# Editing a minibinder against ribonuclease H

The target is ribonuclease H from Gemmatimonadota.

Target sequence: MQTVYIHADESCLGNQKQMQSSPGGAGGLVEIWKDDDWERRDFWLSEPDTTNNRMALSSAIEPLSSLNRRCRIILTSDSQYLVKGINEWRHGWKRSGWKRKAGEILNLDLWKQLDILVERHEVVARWVRGHDGHPENEYVDFLATTAAADQSTSGGLTNSGFIEWLCEQRENGKFLDYMEFQRPENRFGS

Starting binder: RRRSRRDDEEDEEELRRLYPPLRSAFRAYKRARARGEGRALQRARLEALAVLLAASQLSGRLGARAEGIFTAEQRAEFREAESLLKWI

Backbone model:
Amino acid sequence: MQTVYIHADESCLGNQKQMQSSPGGAGGLVEIWKDDDWERRDFWLSEPDTTNNRMALSSAIEPLSSLNRRCRIILTSDSQYLVKGINEWRHGWKRSGWKRKAGEILNLDLWKQLDILVERHEVVARWVRGHDGHPENEYVDFLATTAAADQSTSGGLTNSGFIEWLCEQRENGKFLDYMEFQRPENRFGS
Amino acid sequence: RRRSRRDDEEDEEELRRLYPPLRSAFRAYKRARARGEGRALQRARLEALAVLLAASQLSGRLGARAEGIFTAEQRAEFREAESLLKWI
Repeated sequence: MQTVYIHADESCLGNQKQMQSSPGGAGGLVEIWKDDDWERRDFWLSEPDTTNNRMALSSAIEPLSSLNRRCRIILTSDSQYLVKGINEWRHGWKRSGWKRKAGEILNLDLWKQLDILVERHEVVARWVRGHDGHPENEYVDFLATTAAADQSTSGGLTNSGFIEWLCEQRENGKFLDYMEFQRPENRFGS
Repeated sequence: RRRSRRDDEEDEEELRRLYPPLRSAFRAYKRARARGEGRALQRARLEALAVLLAASQLSGRLGARAEGIFTAEQRAEFREAESLLKWI
């Protein structure tokens, strides 16, 4: 079974203004180990009228939808909503027939879609603190923020700019001890 | 619970009904890609992927009964969509 590492992030430009909805974006980096090297793909997408939580869901749906066979998925995100929903909340929602006593489940359309994709694979979602020195998280934050600002899309998975971006960061003295050839959990030199 | 013959017949009808939306979304995807229309491209891609997912679920439940639901031409279009829209 192929292991697929997904690093995902979301952005919503009007979040600080307390707007009901606003332009947003999602971005991510997908990595597989194949033929003694990493194969990496990026994706980004945008919506003109959305929320952070909807973009977080989209950031998982997009890469999972791009897989043709059952995989072992390690999904890393700084969205507690996405991570807790995948690991914990969806199980209770399914038992209750996708209902809550306190009202409707927000973003139910996307949660139902994501649940199907998560059940199709072996998914573990992992939370990381955003802006905490994780190169993959910083890179996908850049992708998501740029997509939100430009209202652009990659149109699916495309060749990754992660290694080039990492080289630029290193020229500015960042991430000098990061080992991109290792598995994601072993990339910091400690 | 054991699946009934009625459940299988309903799934076969639903699977058959997925070809028109796939055709529509996938052709819109190819048009938007050729024209560089980013929003239309994203929408059409996501719609096509949703149809492919639904078809996969139904085919999985039906097993061998899913054979023969689509013509050879329709199956070729499903395969083309998977090839262009998915990675692995």

Nothing was tested at the bench, so all structures and effects on binding here are model predictions.

## 1. Arg45Lys + Ile88Met

According to the prediction, Arg45Lys + Ile88Met made the binder much worse at holding the target. Arg45, on the binder's second helix, had formed a salt bridge with target Glu62, hydrogen-bonded to Ser66 and lain against Gly155 and Gly156. Lysine kept the salt bridge but lost Ser66 and Gly155, plausibly because its small amine cannot span as many partners as a flat guanidinium group. At the binder's C-terminus, Met88 still touched target Ile32 but exchanged Leu67 for Gln2, while the backbone bond to Asn68 shifted to binder Trp87. Either edit could have been responsible, and the starting design remained the running best.

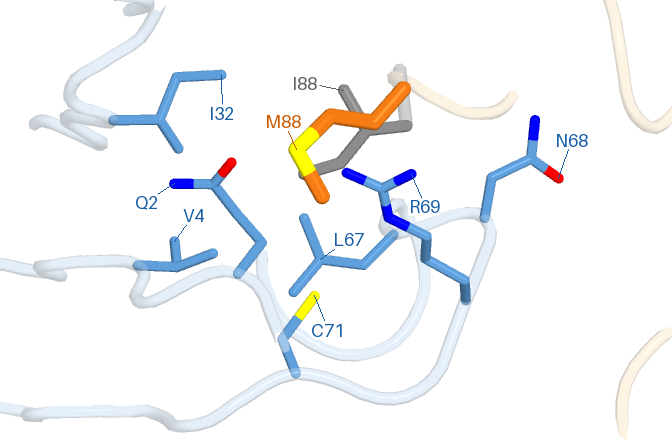
Ile88Met near target Gln2, Ile32, Leu67 and Asn68, with the old side chain gray, the new one orange and target residues blue. Only one of the repeated predictions is pictured each time, with dashes for its possible hydrogen bonds; a bond that most other predictions lack is treated as absent in the text.

## 2. Ala50Trp + Ser56Asp

With Ala50Trp + Ser56Asp, the binder was predicted to grip the target better. On the second helix, Ala50 had hardly reached target Gln113, whereas the large indole of tryptophan rested on both Gln113 and Ile116. Aspartate turned Ser56's hydrogen bond with target Arg120 into a salt bridge. Added burial and complementary charge could each have helped, despite the loss of binder Gln57's contact with Ile116 and Ile88's backbone bond to Asn68. Both edits were carried forward.

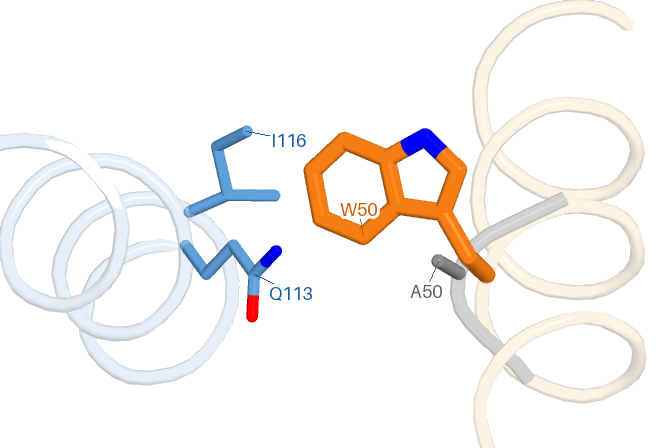
Ala50Trp beside target Gln113 and Ile116.

## 3. Leu49Met

In silico, Leu49Met left affinity for the target about where it was. Leucine, on the second helix, had leaned on target Ser65, and the longer methionine reached Ser66 too. Nearby, binder Arg45 picked up hydrogen bonds to Ser65 and the Glu62 backbone but stopped resting on Gly155. These small polar serines probably offered little extra to a longer hydrophobic side chain. Leu49 stayed.

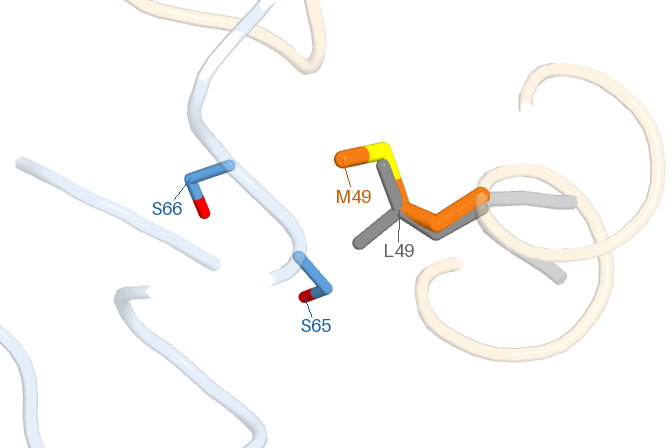
Leu49Met beside target Ser65 and Ser66.

## 4. Leu41Tyr + Glu82Leu

Computationally, the binder carrying Leu41Tyr + Glu82Leu bound far less favorably than the running best. Leu41, on the second helix, had sat against target Gly155. Tyrosine kept that contact, extended to Thr153 and hydrogen-bonded to its backbone. Position 82, on the third helix, only grazed target Asn68 before and after. The contacts did not explain the drop, and neither edit was kept.

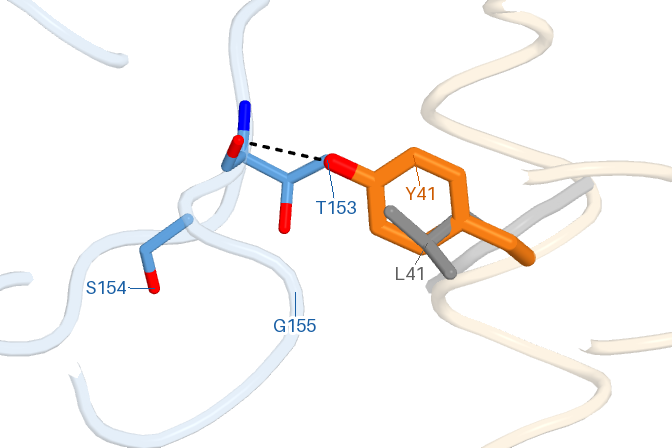
Leu41Tyr along target Thr153, Ser154 and Gly155.

## 5. Arg45Lys + Leu85Ala

According to the prediction, Arg45Lys + Leu85Ala left the binder far worse at holding the target. The model could not place this variant reliably, so there were no new contacts to read. Leu85, on the third helix, had only brushed target Ser66, while Arg45 had tied together target Glu62, Ser66 and the glycine loop. That made lysine the likelier suspect, although trimming Leu85 might have disturbed the binder's own fold. Both were discarded.

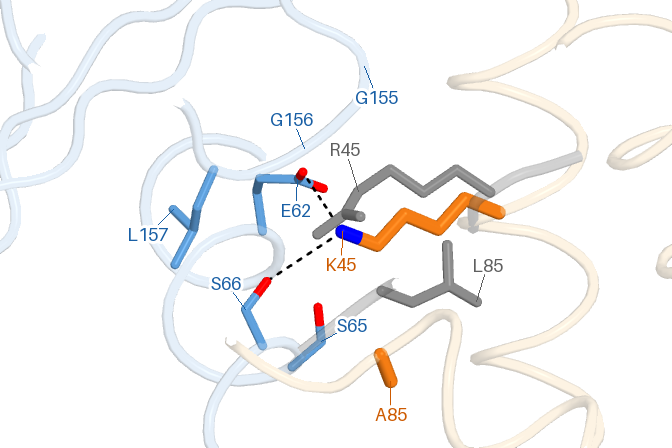
Arg45Lys + Leu85Ala with target Glu62, Ser66, Gly155 and Gly156.

## 6. Arg39Tyr + Leu53His

With Arg39Tyr + Leu53His, the modelled grip on the target weakened. Both positions lie on the second helix. Binder Arg39 had touched target Pro48 and hydrogen-bonded to Gln151; tyrosine kept Pro48 but bonded to Glu47 instead. Leu53 had rested on target Arg120, and histidine added a hydrogen bond to it and contact with Ile116. Losing a positive charge near acidic Glu47 may have cost something, as may putting a polar ring near Ile116. Neither edit was retained.

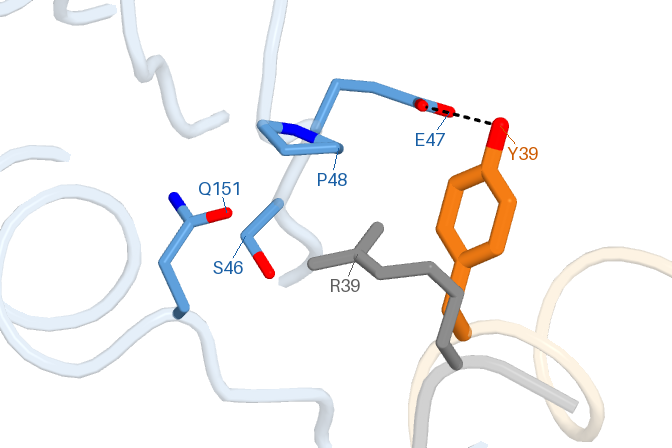
Arg39Tyr near target Glu47, Pro48 and Gln151.

## 7. Leu41Glu + Leu53Tyr

In silico, Leu41Glu + Leu53Tyr lowered affinity sharply. Glu41 still met target Gly155, but binder Arg45 lost its contact there. Tyr53 touched target Ile116 as well as Arg120. A glycine offers no charge to compensate a carboxylate, and both replacements tried at 53 were polar rings, which may fit less well than leucine. The two effects could not be separated, and both leucines stayed.

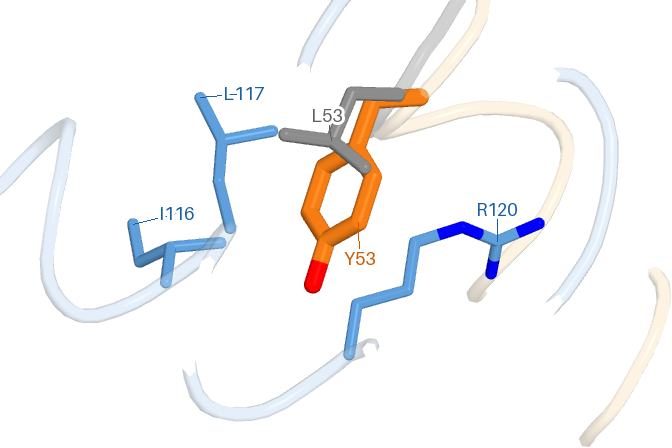
Leu53Tyr against target Ile116, Leu117 and Arg120.

## 8. Gln42Tyr + Arg45Ser

Computationally, the variant with Gln42Tyr + Arg45Ser bound much less favorably than the running best. Gln42, on the second helix, had lain against target Leu45 and Thr153, with hydrogen bonds to Glu47 and the Ser46 backbone. Tyrosine still touched Leu45 and Glu47 but traded those bonds for one to Ser58. Serine at binder position 45 made no lasting contact, presumably being too short, and binder Arg39 let go of Gln151. Dismantling this polar network probably explained the loss, and the edits were dropped.

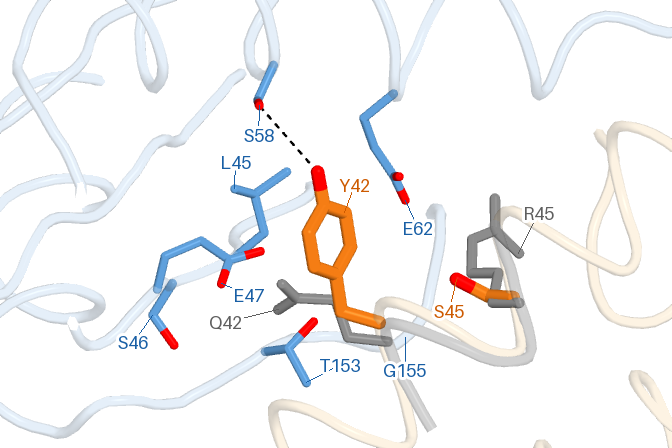
Gln42Tyr + Arg45Ser among target Leu45, Ser46, Glu47, Ser58 and Glu62.

## 9. Ile88Leu

According to the prediction, Ile88Leu made the binder better at holding the target. The terminal residue stayed against target Ile32, and its backbone gained a hydrogen bond to Arg69. Leucine has the same size as isoleucine but branches farther from the backbone, which may have let the tail settle more comfortably. As a lone edit it could be credited with the gain, and it joined the running best.

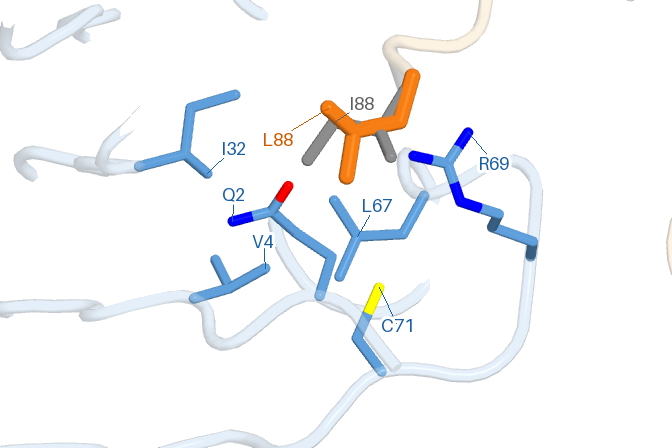
Ile88Leu near target Ile32, Leu67 and Arg69.

## 10. Leu41Phe + Arg45Lys

With Leu41Phe + Arg45Lys, the binder was expected to grip the target much worse, and no trustworthy binding arrangement emerged. Both original residues had rested on target Gly155, so a bulky ring and the loss of the guanidinium may have disturbed the same patch. Lys45 had now appeared in three large losses, though never alone. The running best stood.

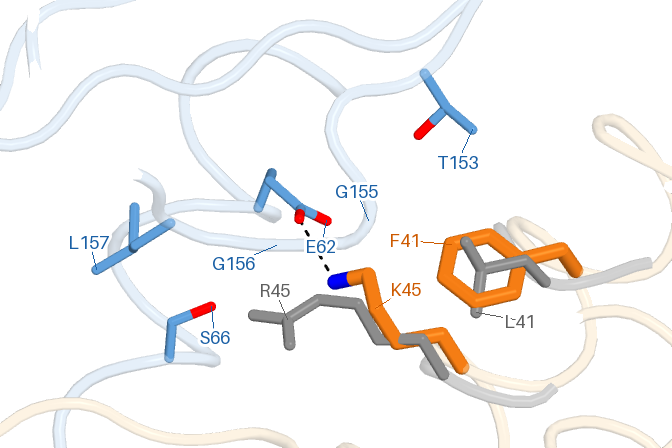
Leu41Phe + Arg45Lys near target Glu62, Ser66, Gly155 and Gly156.

## 11. Arg45Trp + Leu88Phe

In silico, Arg45Trp + Leu88Phe reduced affinity. Tryptophan covered target Leu45, Gly155 and Gly156 but gave up the salt bridge to Glu62 and the hydrogen bond to Ser66. Phe88 spread from target Ile32 onto Gln2, Leu67 and Cys71, with its backbone bonding to Asn68 rather than Arg69. The wider packing apparently did not make up for the lost polar interactions, although phenylalanine's own effect remained unknown. Neither edit was kept.

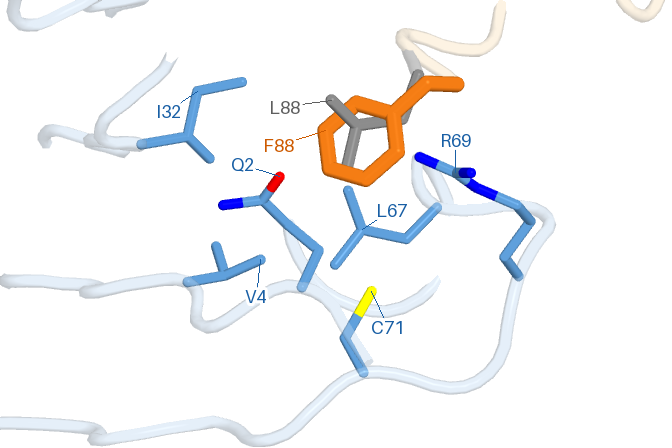
Leu88Phe among target Gln2, Ile32, Leu67 and Cys71.

## 12. Gly38Ala + Lys86Thr

Computationally, the binder carrying Gly38Ala + Lys86Thr bound more favorably than the running best. Ala38 only skimmed target Gln151 and Thr153, but alanine generally steadies a helix better than glycine. In the tail, Thr86 kept lysine's contacts with target Ser66 and Asn68 and added a hydrogen bond to Asn68. It also removed a positive charge that had sat near target Arg120 in the starting design.

Elsewhere, binder Arg45 gained a bond to the Gly155 backbone, Gln42 switched its bond from Glu47 to Thr153, and Glu82 settled against Asn68, while Leu88 lost its bond to Arg69. Either edit might have driven the gain, and both were carried forward.

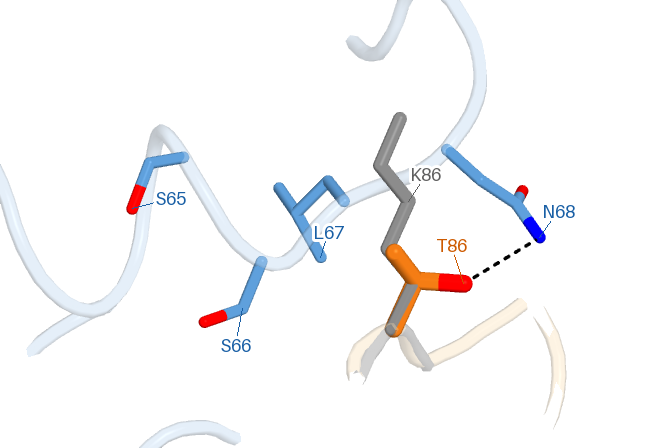
Lys86Thr beside target Ser66 and Asn68.

## 13. Arg45Gln + Leu85Phe

According to the prediction, Arg45Gln + Leu85Phe weakened the binder's hold on the target. Glutamine still lay on target Gly155 and Gly156, but offered Glu62 only a neutral hydrogen bond and lost arginine's bonds to Ser66 and the Gly155 backbone. Phe85, like leucine, scarcely met target Ser66. The contacts pointed toward position 45 as the cause, without proving it. Both edits were left behind.

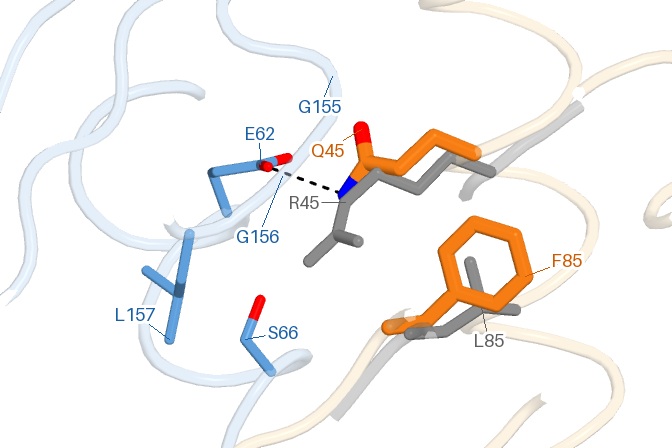
Arg45Gln + Leu85Phe with target Glu62, Ser66, Gly155 and Gly156.

## 14. Thr86Asp + Leu88Ile

With Thr86Asp + Leu88Ile, the predicted grip became far worse. Aspartate still touched target Asn68 but lost the hydrogen bond to it and the contact with Ser66. Ile88 kept target Ile32 and Leu67 and added Gln2, yet it reversed an edit that had helped on its own. Both changes may therefore have contributed, and Thr86 and Leu88 stayed.

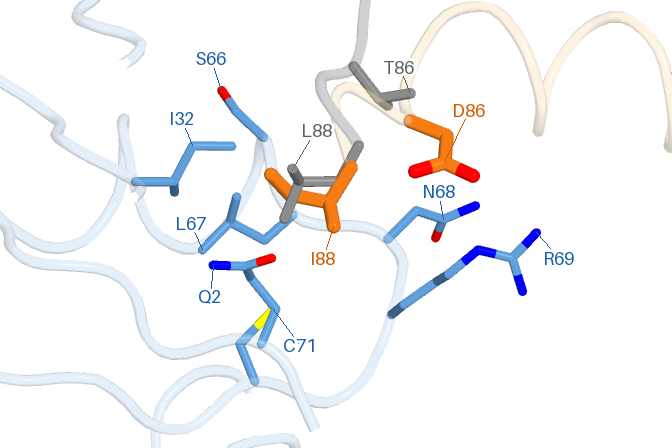
Thr86Asp + Leu88Ile near target Ile32, Ser66, Leu67 and Asn68.

## 15. Gln42Gly + Arg45Glu

In silico, Gln42Gly + Arg45Glu cut affinity severely, and the model found no dependable way to seat the binder. Glycine removed the side chain that had bonded to target Thr153 and the Ser46 backbone. In the earlier arrangement, Glu45 would have faced target Glu62, likely replacing attraction with repulsion. Neither edit was adopted.

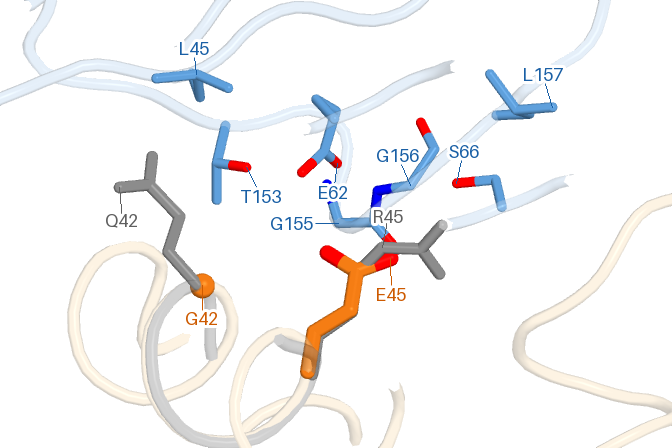
Gln42Gly + Arg45Glu laid onto the earlier design's pose, near target Leu45, Glu62, Ser66 and Thr153.

## What this target wants from a binder

The best design was variant 12, carrying Gly38Ala + Ala50Trp + Ser56Asp + Lys86Thr + Ile88Leu. It was predicted to bind far better than the start, with a confidently modelled interface.

Final binder: RRRSRRDDEEDEEELRRLYPPLRSAFRAYKRARARGEARALQRARLEALWVLLAADQLSGRLGARAEGIFTAEQRAEFREAESLLTWL

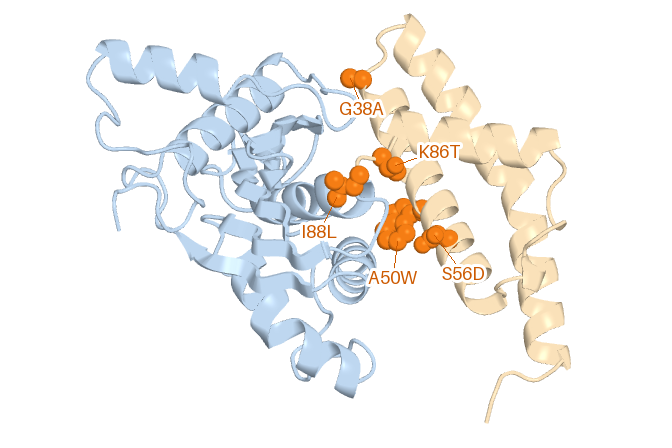
The final complex, with the target pale blue, the binder pale orange and side chains that differ from the start as orange spheres.

On the second helix, the predictions favored arginine at 45, linking target Glu62, Ser66 and the Gly155 backbone. Every variant replacing it fared worse, although each carried a second edit. Around it, they favored Gln42 bonding to target Ser46 and Thr153, Leu41 against Gly155, and Arg39, which ended up pairing with Glu47. Farther along, they favored a large aromatic at 50 over target Gln113, Ile116 and Leu117, together with an acid at 56 and leucine at 53 facing Arg120. Position 49 accepted leucine or methionine.

In the tail, the predictions favored a small, neutral hydrogen-bonding residue at 86 beside target Asn68, and leucine at 88 against Ile32 and Leu67. Binder Trp87, never edited, lay against target Val30, Ile32, Glu39, Arg41 and Leu157, with backbone bonds to Ser66 and Asn68.

On the evidence of paired edits, the predictions argued against replacing Arg45 even with lysine, and against rings or an acid at 41, polar rings at 53 and aspartate at 86. Extra contacts alone were a poor guide, since several variants gained them and were still predicted to bind worse.